Biochemist: The target is the thiamine biosynthesis protein ThiS from Eubacteriales: MRATVNGVPVELPEVTPLLAFLAERKLDPAVIVIEYNGQILHRDRWPDTCISDGDTLEILSFVGGG

The starting minibinder is: GPPNERRFALGRIIEVLAPTRVRLFALVQVEDENGDLSPPEEEEIDVIISPEFLEEIRKGPKHYEFEIVGDRIVKVRKAERQVQ

Predicted complex (target, then binder):
């Protein structure tokens, strides 16, 4: 299936758990914010979220705190 | 805490409450008296924003890093996408 992550098309397995995607990309969940299809995805929803065909994700992190 | 508490927030404005007040949804860190940052926590916070910063954000992308002293945003910077 095809999704868009940070404006880039990606081809993913038909069932792609969000947390598995983050782990594969070596993204630390503790320091990122995710917007899912134009809406804030609160992290208590992350364990139950799978990336589906046509989904759009924006993944942002702190560049460097204070 | 101290009235000059410094916080760093990664997120966006989710509501304009008044001409100089906004609600943020953000990942927030608090700087302690020693300059150490707290673990980040996801929060909704209400803060004071200048008209100049609000106009800059209105014309820019959705997500920003904010530096907050007390209840006032003192600096804004466009958030960076995490690329891997």
């Amino acid at each position: 299936m095809r999704a868009t992550v940070n404006g880039v098309p990606v081809e993913l397995p038909e069932v792609t758990p969000l947390l598995a995607f983050l782990a594969e990309r070596k993204l630390d969940p503790a320091v990122i914010v995710i917007e899912y299809n134009g809406q804030i995805l609160h992290r208590d929803r992350w364990p139950d979220t799978c990336i589906s065909d046509g989904d759009t994700l924006e993944i942002l992190s702190f560049v460097g705190g204070g | 805490g101290p009235p000059n508490e410094r916080r760093f927030a990664l997120g966006r404005i989710i509501e304009v409450l008044a001409p100089t007040r906004v609600r943020l949804f953000a990942l927030v860190q608090v700087e302690d008296e020693n300059g150490d940052l707290s673990p980040p926590e996801e929060e909704e916070i209400d803060v004071i924003i200048s008209p100049e910063f609000l106009e800059e954000i209105r014309k820019g992308p959705k997500h920003y890093e904010f530096e907050i002293v007390g209840d006032r945003i003192v600096k804004v910077r466009k958030a960076e996408r995490q690329v891997q």

Structural biologist: Every structure and outcome here is computed rather than measured.

Biochemist: Evaluate L10R: is the predicted binding better, worse or equivalent?

Structural biologist: Worse. The binder's Leu10, in its first strand, rests against target Val33, Leu60, Ser61 and Phe62. With arginine, no reliable complex emerges, probably because this largely hydrophobic patch accommodates a charge poorly.

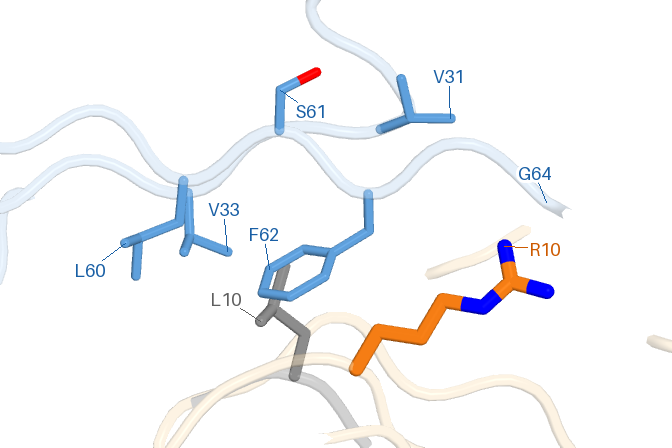
L10R near target Val33, Leu60 and Phe62, with the old side chain gray, the new one orange and target residues blue. Dashes in these pictures mark polar contacts in a single prediction; only those that persist from model to model count as bonds in the text.

Biochemist: If we make E42Y, do we lose affinity?

Structural biologist: Yes, predicted affinity falls. Glu42, in the binder's third strand, forms a salt bridge with target Arg43 and hydrogen-bonds to its backbone. Tyrosine lacks the negative charge, which may explain why the binder's placement becomes uncertain.

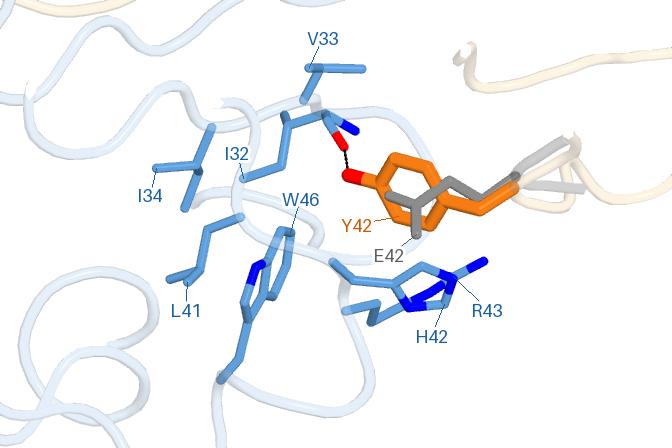
E42Y near target His42, Arg43 and Trp46.

Biochemist: Assuming the L37I variant were built, would it beat the current lead, our starting design?

Structural biologist: Probably not; they're predicted to be even. The binder's loop residue Leu37 only grazes target Gly65 and Gly66, so little seems at stake. Isoleucine makes no lasting contact, and binder Glu65 eases away from target Val63.

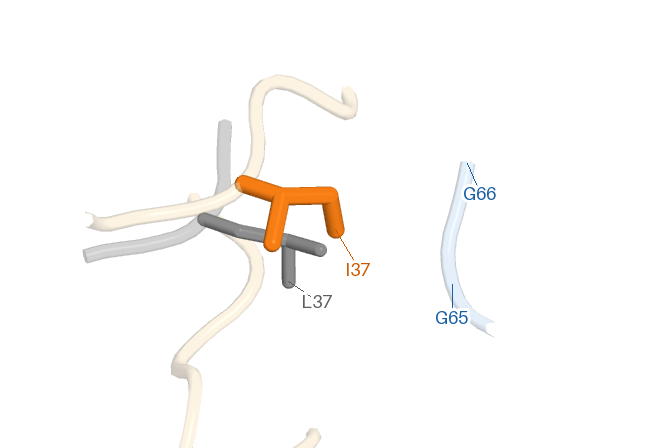
L37I near target Gly65 and Gly66.

Biochemist: Evaluate Q82D: better, worse or equivalent?

Structural biologist: Equivalent, by prediction. Gln82, in the binder's tail, hydrogen-bonds with target Asn6, Ile59 and Ser61 and touches Leu27. Aspartate merely brushes Asn6, and binder Glu65 loses target Phe62. The contacts don't explain why this costs so little.

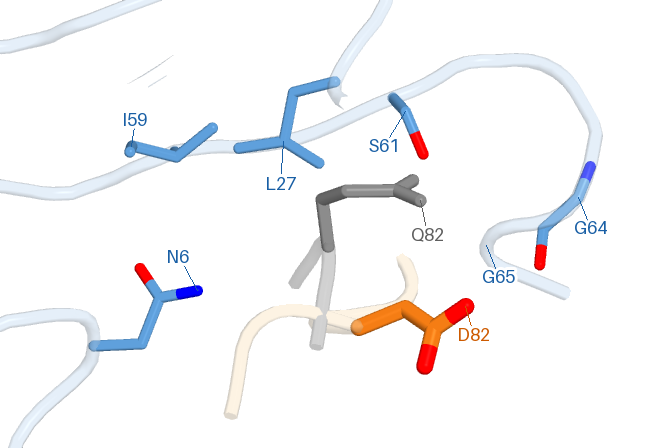
Q82D near target Asn6, Leu27, Ile59 and Ser61.

Biochemist: With E80Y/Q84L, do we lose affinity?

Structural biologist: No, we're predicted to gain it, and this becomes the current lead. In the binder's tail, Tyr80 keeps glutamate's contact with target Val63 and adds a backbone hydrogen bond with Ser61. Position 84 moves from target Arg25 to Val5 and Leu27, natural partners for leucine. Binder Pro40 also reaches target Phe62, while binder Gln82 sits less closely against target Ser61. The tail may be better seated, but I can't credit either replacement alone.

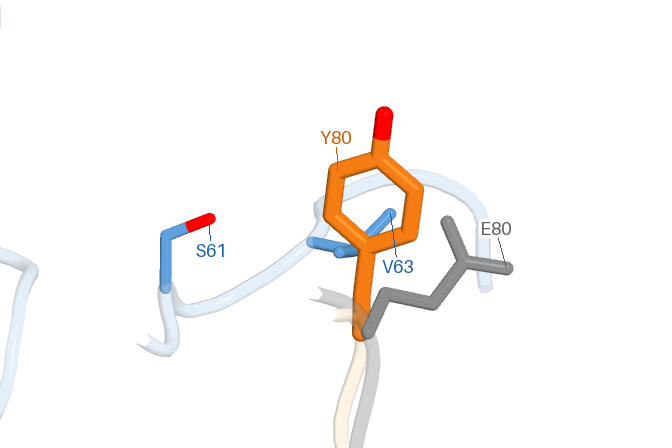
E80Y near target Ser61 and Val63.

Biochemist: Would adding Q82A beat that lead?

Structural biologist: Most likely, yes, and by a wide predicted margin, so we carry it forward. Alanine gives up glutamine's contacts with target Leu27 and Ser61 but keeps the backbone hydrogen bonds to Asn6 and Ile59. Binder Arg81 and Leu84 lose target Leu60 and Leu27, respectively, while binder Gln29 and Leu37 engage target Gly65. My inference is that a small, neutral side chain lets the interface settle while the backbone holds on.

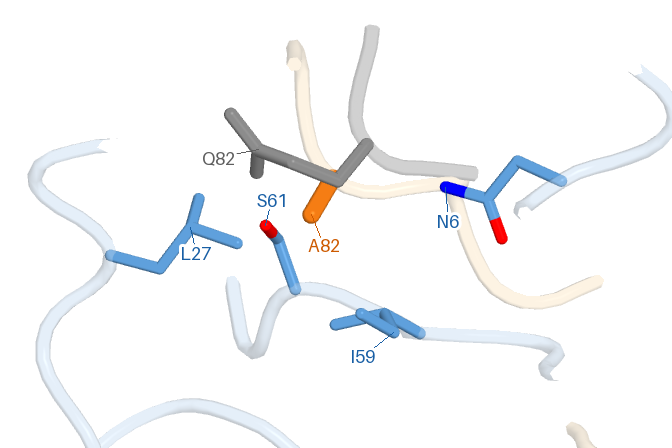
Q82A near target Asn6, Leu27, Ile59 and Ser61.

Biochemist: Evaluate I68L: better, worse or equivalent?

Structural biologist: The prediction is equivalent, so the lead stays. Neither side chain at this position in the binder's fourth strand makes steady contact with the target. Binder Lys62 loses a hydrogen bond to target Gly38, apparently at little cost.

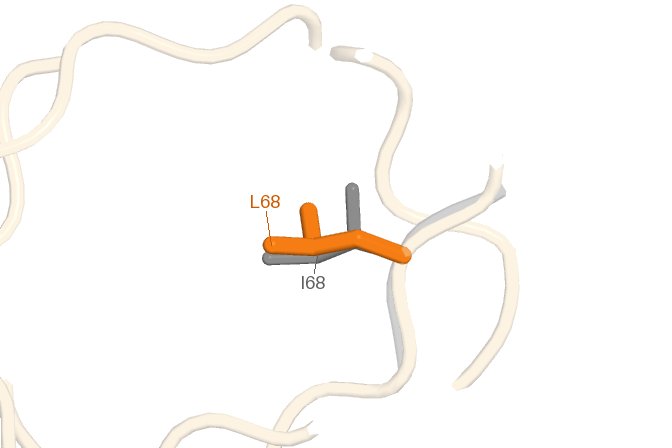
I68L, with no target residue close enough to be drawn.

Biochemist: If we make L10W/L84Y, do we lose affinity?

Structural biologist: Yes, predicted affinity falls sharply. Binder Leu10 lies on the patch around target Val33 and Phe62, and binder Leu84 touches target Val5. With both enlarged, no dependable binding arrangement appears. Crowding is plausible, though this variant can't tell us where.

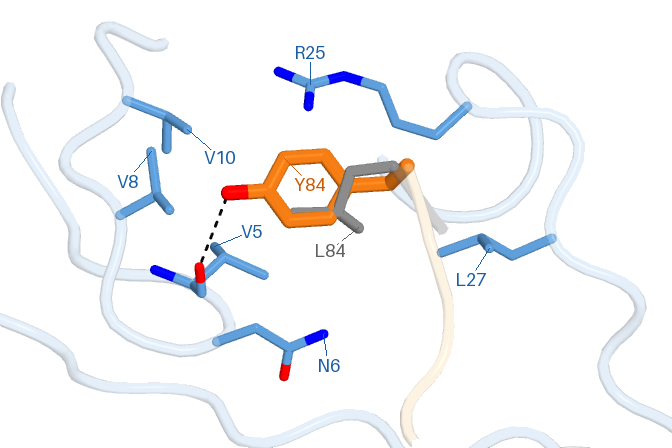
L84Y near target Val5, Arg25 and Leu27.

Biochemist: Assuming Y80R were built, would it beat the current lead?

Structural biologist: Probably not; it's expected to fall short. Arginine keeps tyrosine's backbone bond to target Ser61 and its contact with Val63. However, binder Phe8 loses target Gly64 and Gly65, and binder Gln29 loses its bond to Gly65. A neutral ring beside Val63 may help position the target's flexible end.

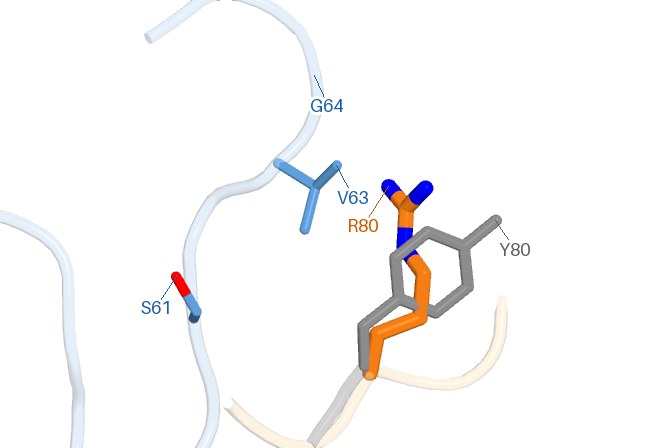
Y80R near target Ser61, Val63 and Gly64.

Biochemist: Evaluate H63F: better, worse or equivalent?

Structural biologist: A better binder in the prediction, and our new lead. His63, in a binder loop, lies against target Glu35 and Leu60. Phenylalanine keeps both and reaches Val33, although binder Lys62 loses its bond to target Gly38. The less polar ring probably extends the hydrophobic patch shared with binder Leu10.

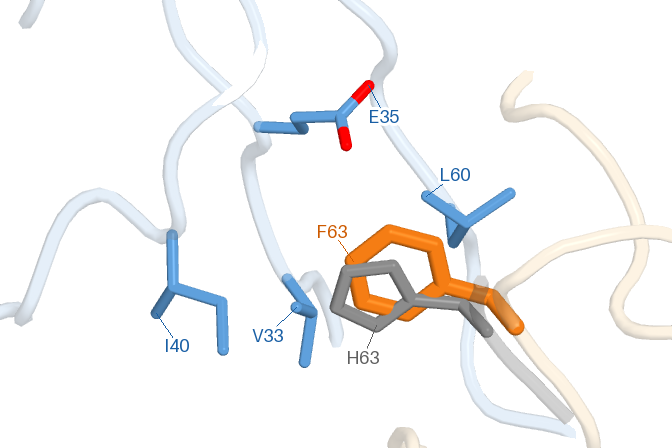
H63F near target Val33, Glu35, Ile40 and Leu60.

Biochemist: Does A79F cost us affinity?

Structural biologist: Yes, the predicted loss is large. At this binder loop position, alanine and phenylalanine both touch target Leu60. Binder Phe63 gains target Ile40, but binder Phe8 loses target Phe62 and Gly64, and binder Gln29 releases target Gly65. The added bulk may shift the fit.

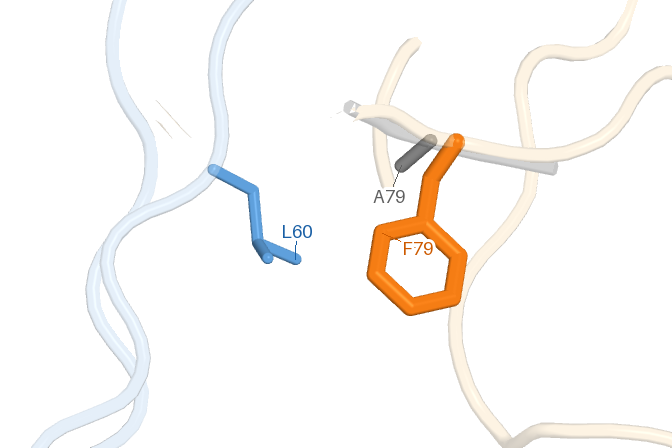
A79F near target Leu60.

Biochemist: Would an L27M variant beat the current lead?

Structural biologist: Probably not; it's predicted to fall far short. Leu27, in the binder's second strand, nestles among target Val31, Ile32, Val33 and Phe62. Methionine retains only Val33 and reaches toward Arg43, while binder Phe63 picks up target Ile40. Both side chains are hydrophobic, so leucine's branched shape seems to matter.

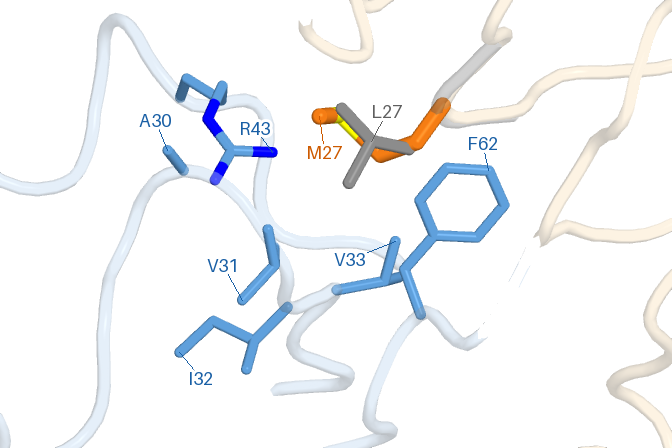
L27M near target Val31, Ile32, Val33, Arg43 and Phe62.

Biochemist: Evaluate E65L/L84E: better, worse or equivalent?

Structural biologist: Much worse, as modelled. Glu65, in the binder's fourth strand, hydrogen-bonds to the backbone of target Val63 and Gly64. Leucine's side chain can't, and keeps only the contact with Phe62. Binder Glu84 abandons target Val5. Binder Tyr80 gains target Gly64, but binder Phe8 loses target Phe62, Gly64 and Gly65. Either replacement could be responsible.

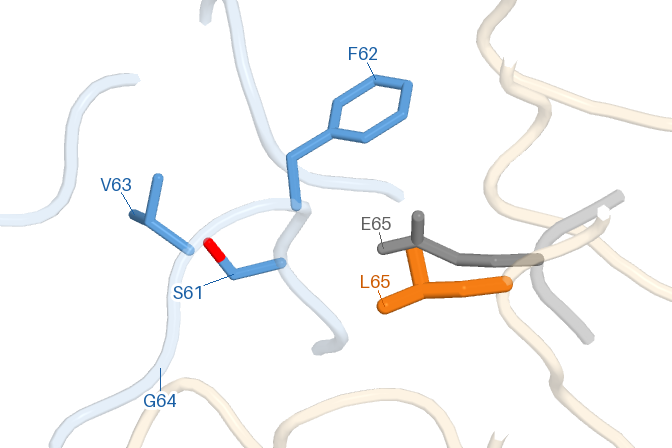
E65L near target Phe62, Val63 and Gly64.

Biochemist: If we make L10R/E65L, do we lose affinity?

Structural biologist: Yes, a great deal by prediction, and no trustworthy complex forms. This puts a charge against target Val33 and Leu60 and removes the binder carboxylate that holds the backbone of target Val63 and Gly64. L10R alone hurt the starting design, so we can't assign E65L's share.

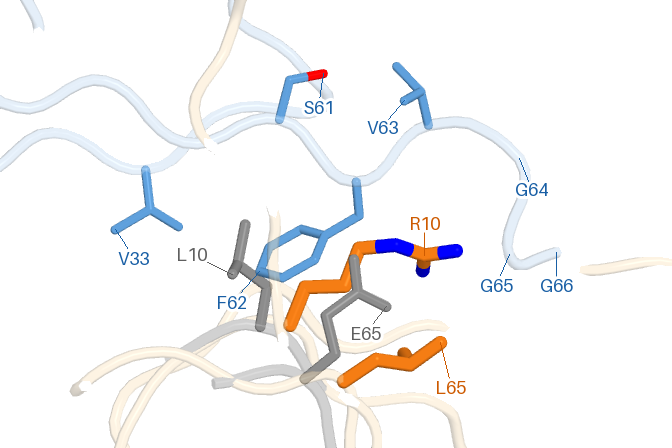
L10R/E65L near target Val33, Phe62, Val63 and Gly64.

Biochemist: Assuming Y80E/A82E were built, would it beat the current lead?

Structural biologist: Probably not; it's expected to trail badly. Both binder positions keep their backbone bonds, and Glu82 reaches target Leu27 and Ser61 much as glutamine did. Binder Arg81 and Leu84 regain target Leu60 and Leu27, and binder Arg77 bonds to target Gly64, but binder Gln29 and Leu37 lose target Gly65. That resembles Q82A in reverse, although Y80E may contribute too. Extra contacts need not mean a better fit.

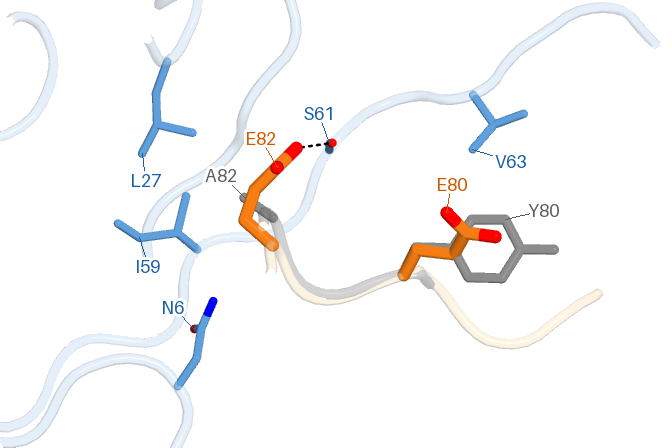
Y80E/A82E near target Asn6, Leu27, Ile59, Ser61 and Val63.

Biochemist: Evaluate L10W alone: better, worse or equivalent?

Structural biologist: Predicted to be far worse. Tryptophan loses leucine's contacts with target Val33, Leu60 and Ser61, lying against Phe62 and Gly64 instead. Binder Phe25 gains target Val33, but binder Phe8 is displaced from target Phe62, Gly64 and Gly65. Together with arginine's result, this suggests the site needs a compact hydrophobic residue.

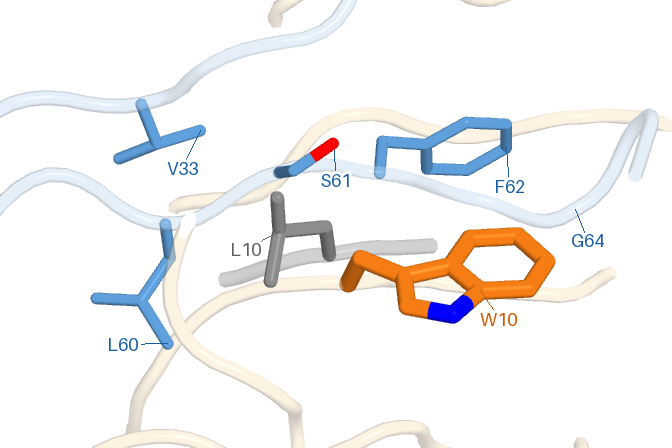
L10W near target Val33, Leu60, Phe62 and Gly64.

Biochemist: Which design comes out best overall?

Structural biologist: The one carrying H63F/E80Y/Q82A/Q84L, with a confidently modelled interface and much better predicted binding than the start. Its sequence is: GPPNERRFALGRIIEVLAPTRVRLFALVQVEDENGDLSPPEEEEIDVIISPEFLEEIRKGPKFYEFEIVGDRIVKVRKAYRAVL

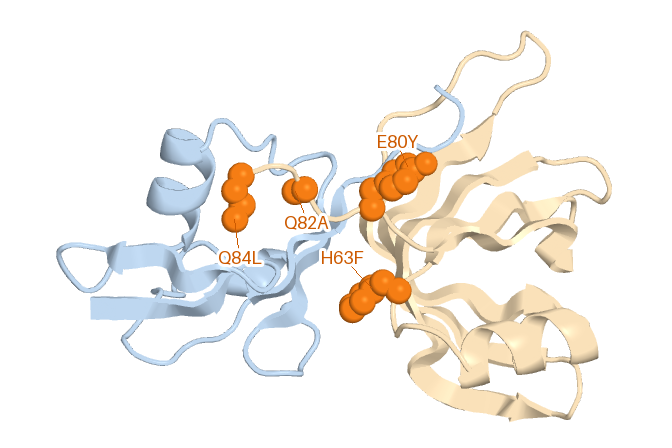
The final complex, with the target pale blue, the binder pale orange and side chains that differ from the start as orange spheres.

Biochemist: So what does this target want from a binder?

Structural biologist: The predictions favor closely fitted hydrophobic side chains over target Val33, Leu60 and Phe62: leucine at binder positions 10 and 27, and phenylalanine at 63. They favor binder Glu42 opposite target Arg43. Binder Glu65 also looks worth keeping for its bonds to the target's backbone, though it is never replaced alone.

In the binder's tail, they favor backbone pairing with target Ile59 and Ser61, with alanine at 79 and 82 and tyrosine at 80. Leucine at 84 appears to suit target Val5, but that evidence comes only from paired replacements. Binder positions 37 and 68 tolerate the conservative swaps tried.

They argue against charge or bulk at binder position 10, methionine at 27, tyrosine at 42, a large ring at 79, arginine at 80, and glutamates at 80 and 82 together. Be wary, too, of pulling binder Phe8 and Gln29 away from the target's glycine-rich end, since those losses recur in variants with weaker predicted binding.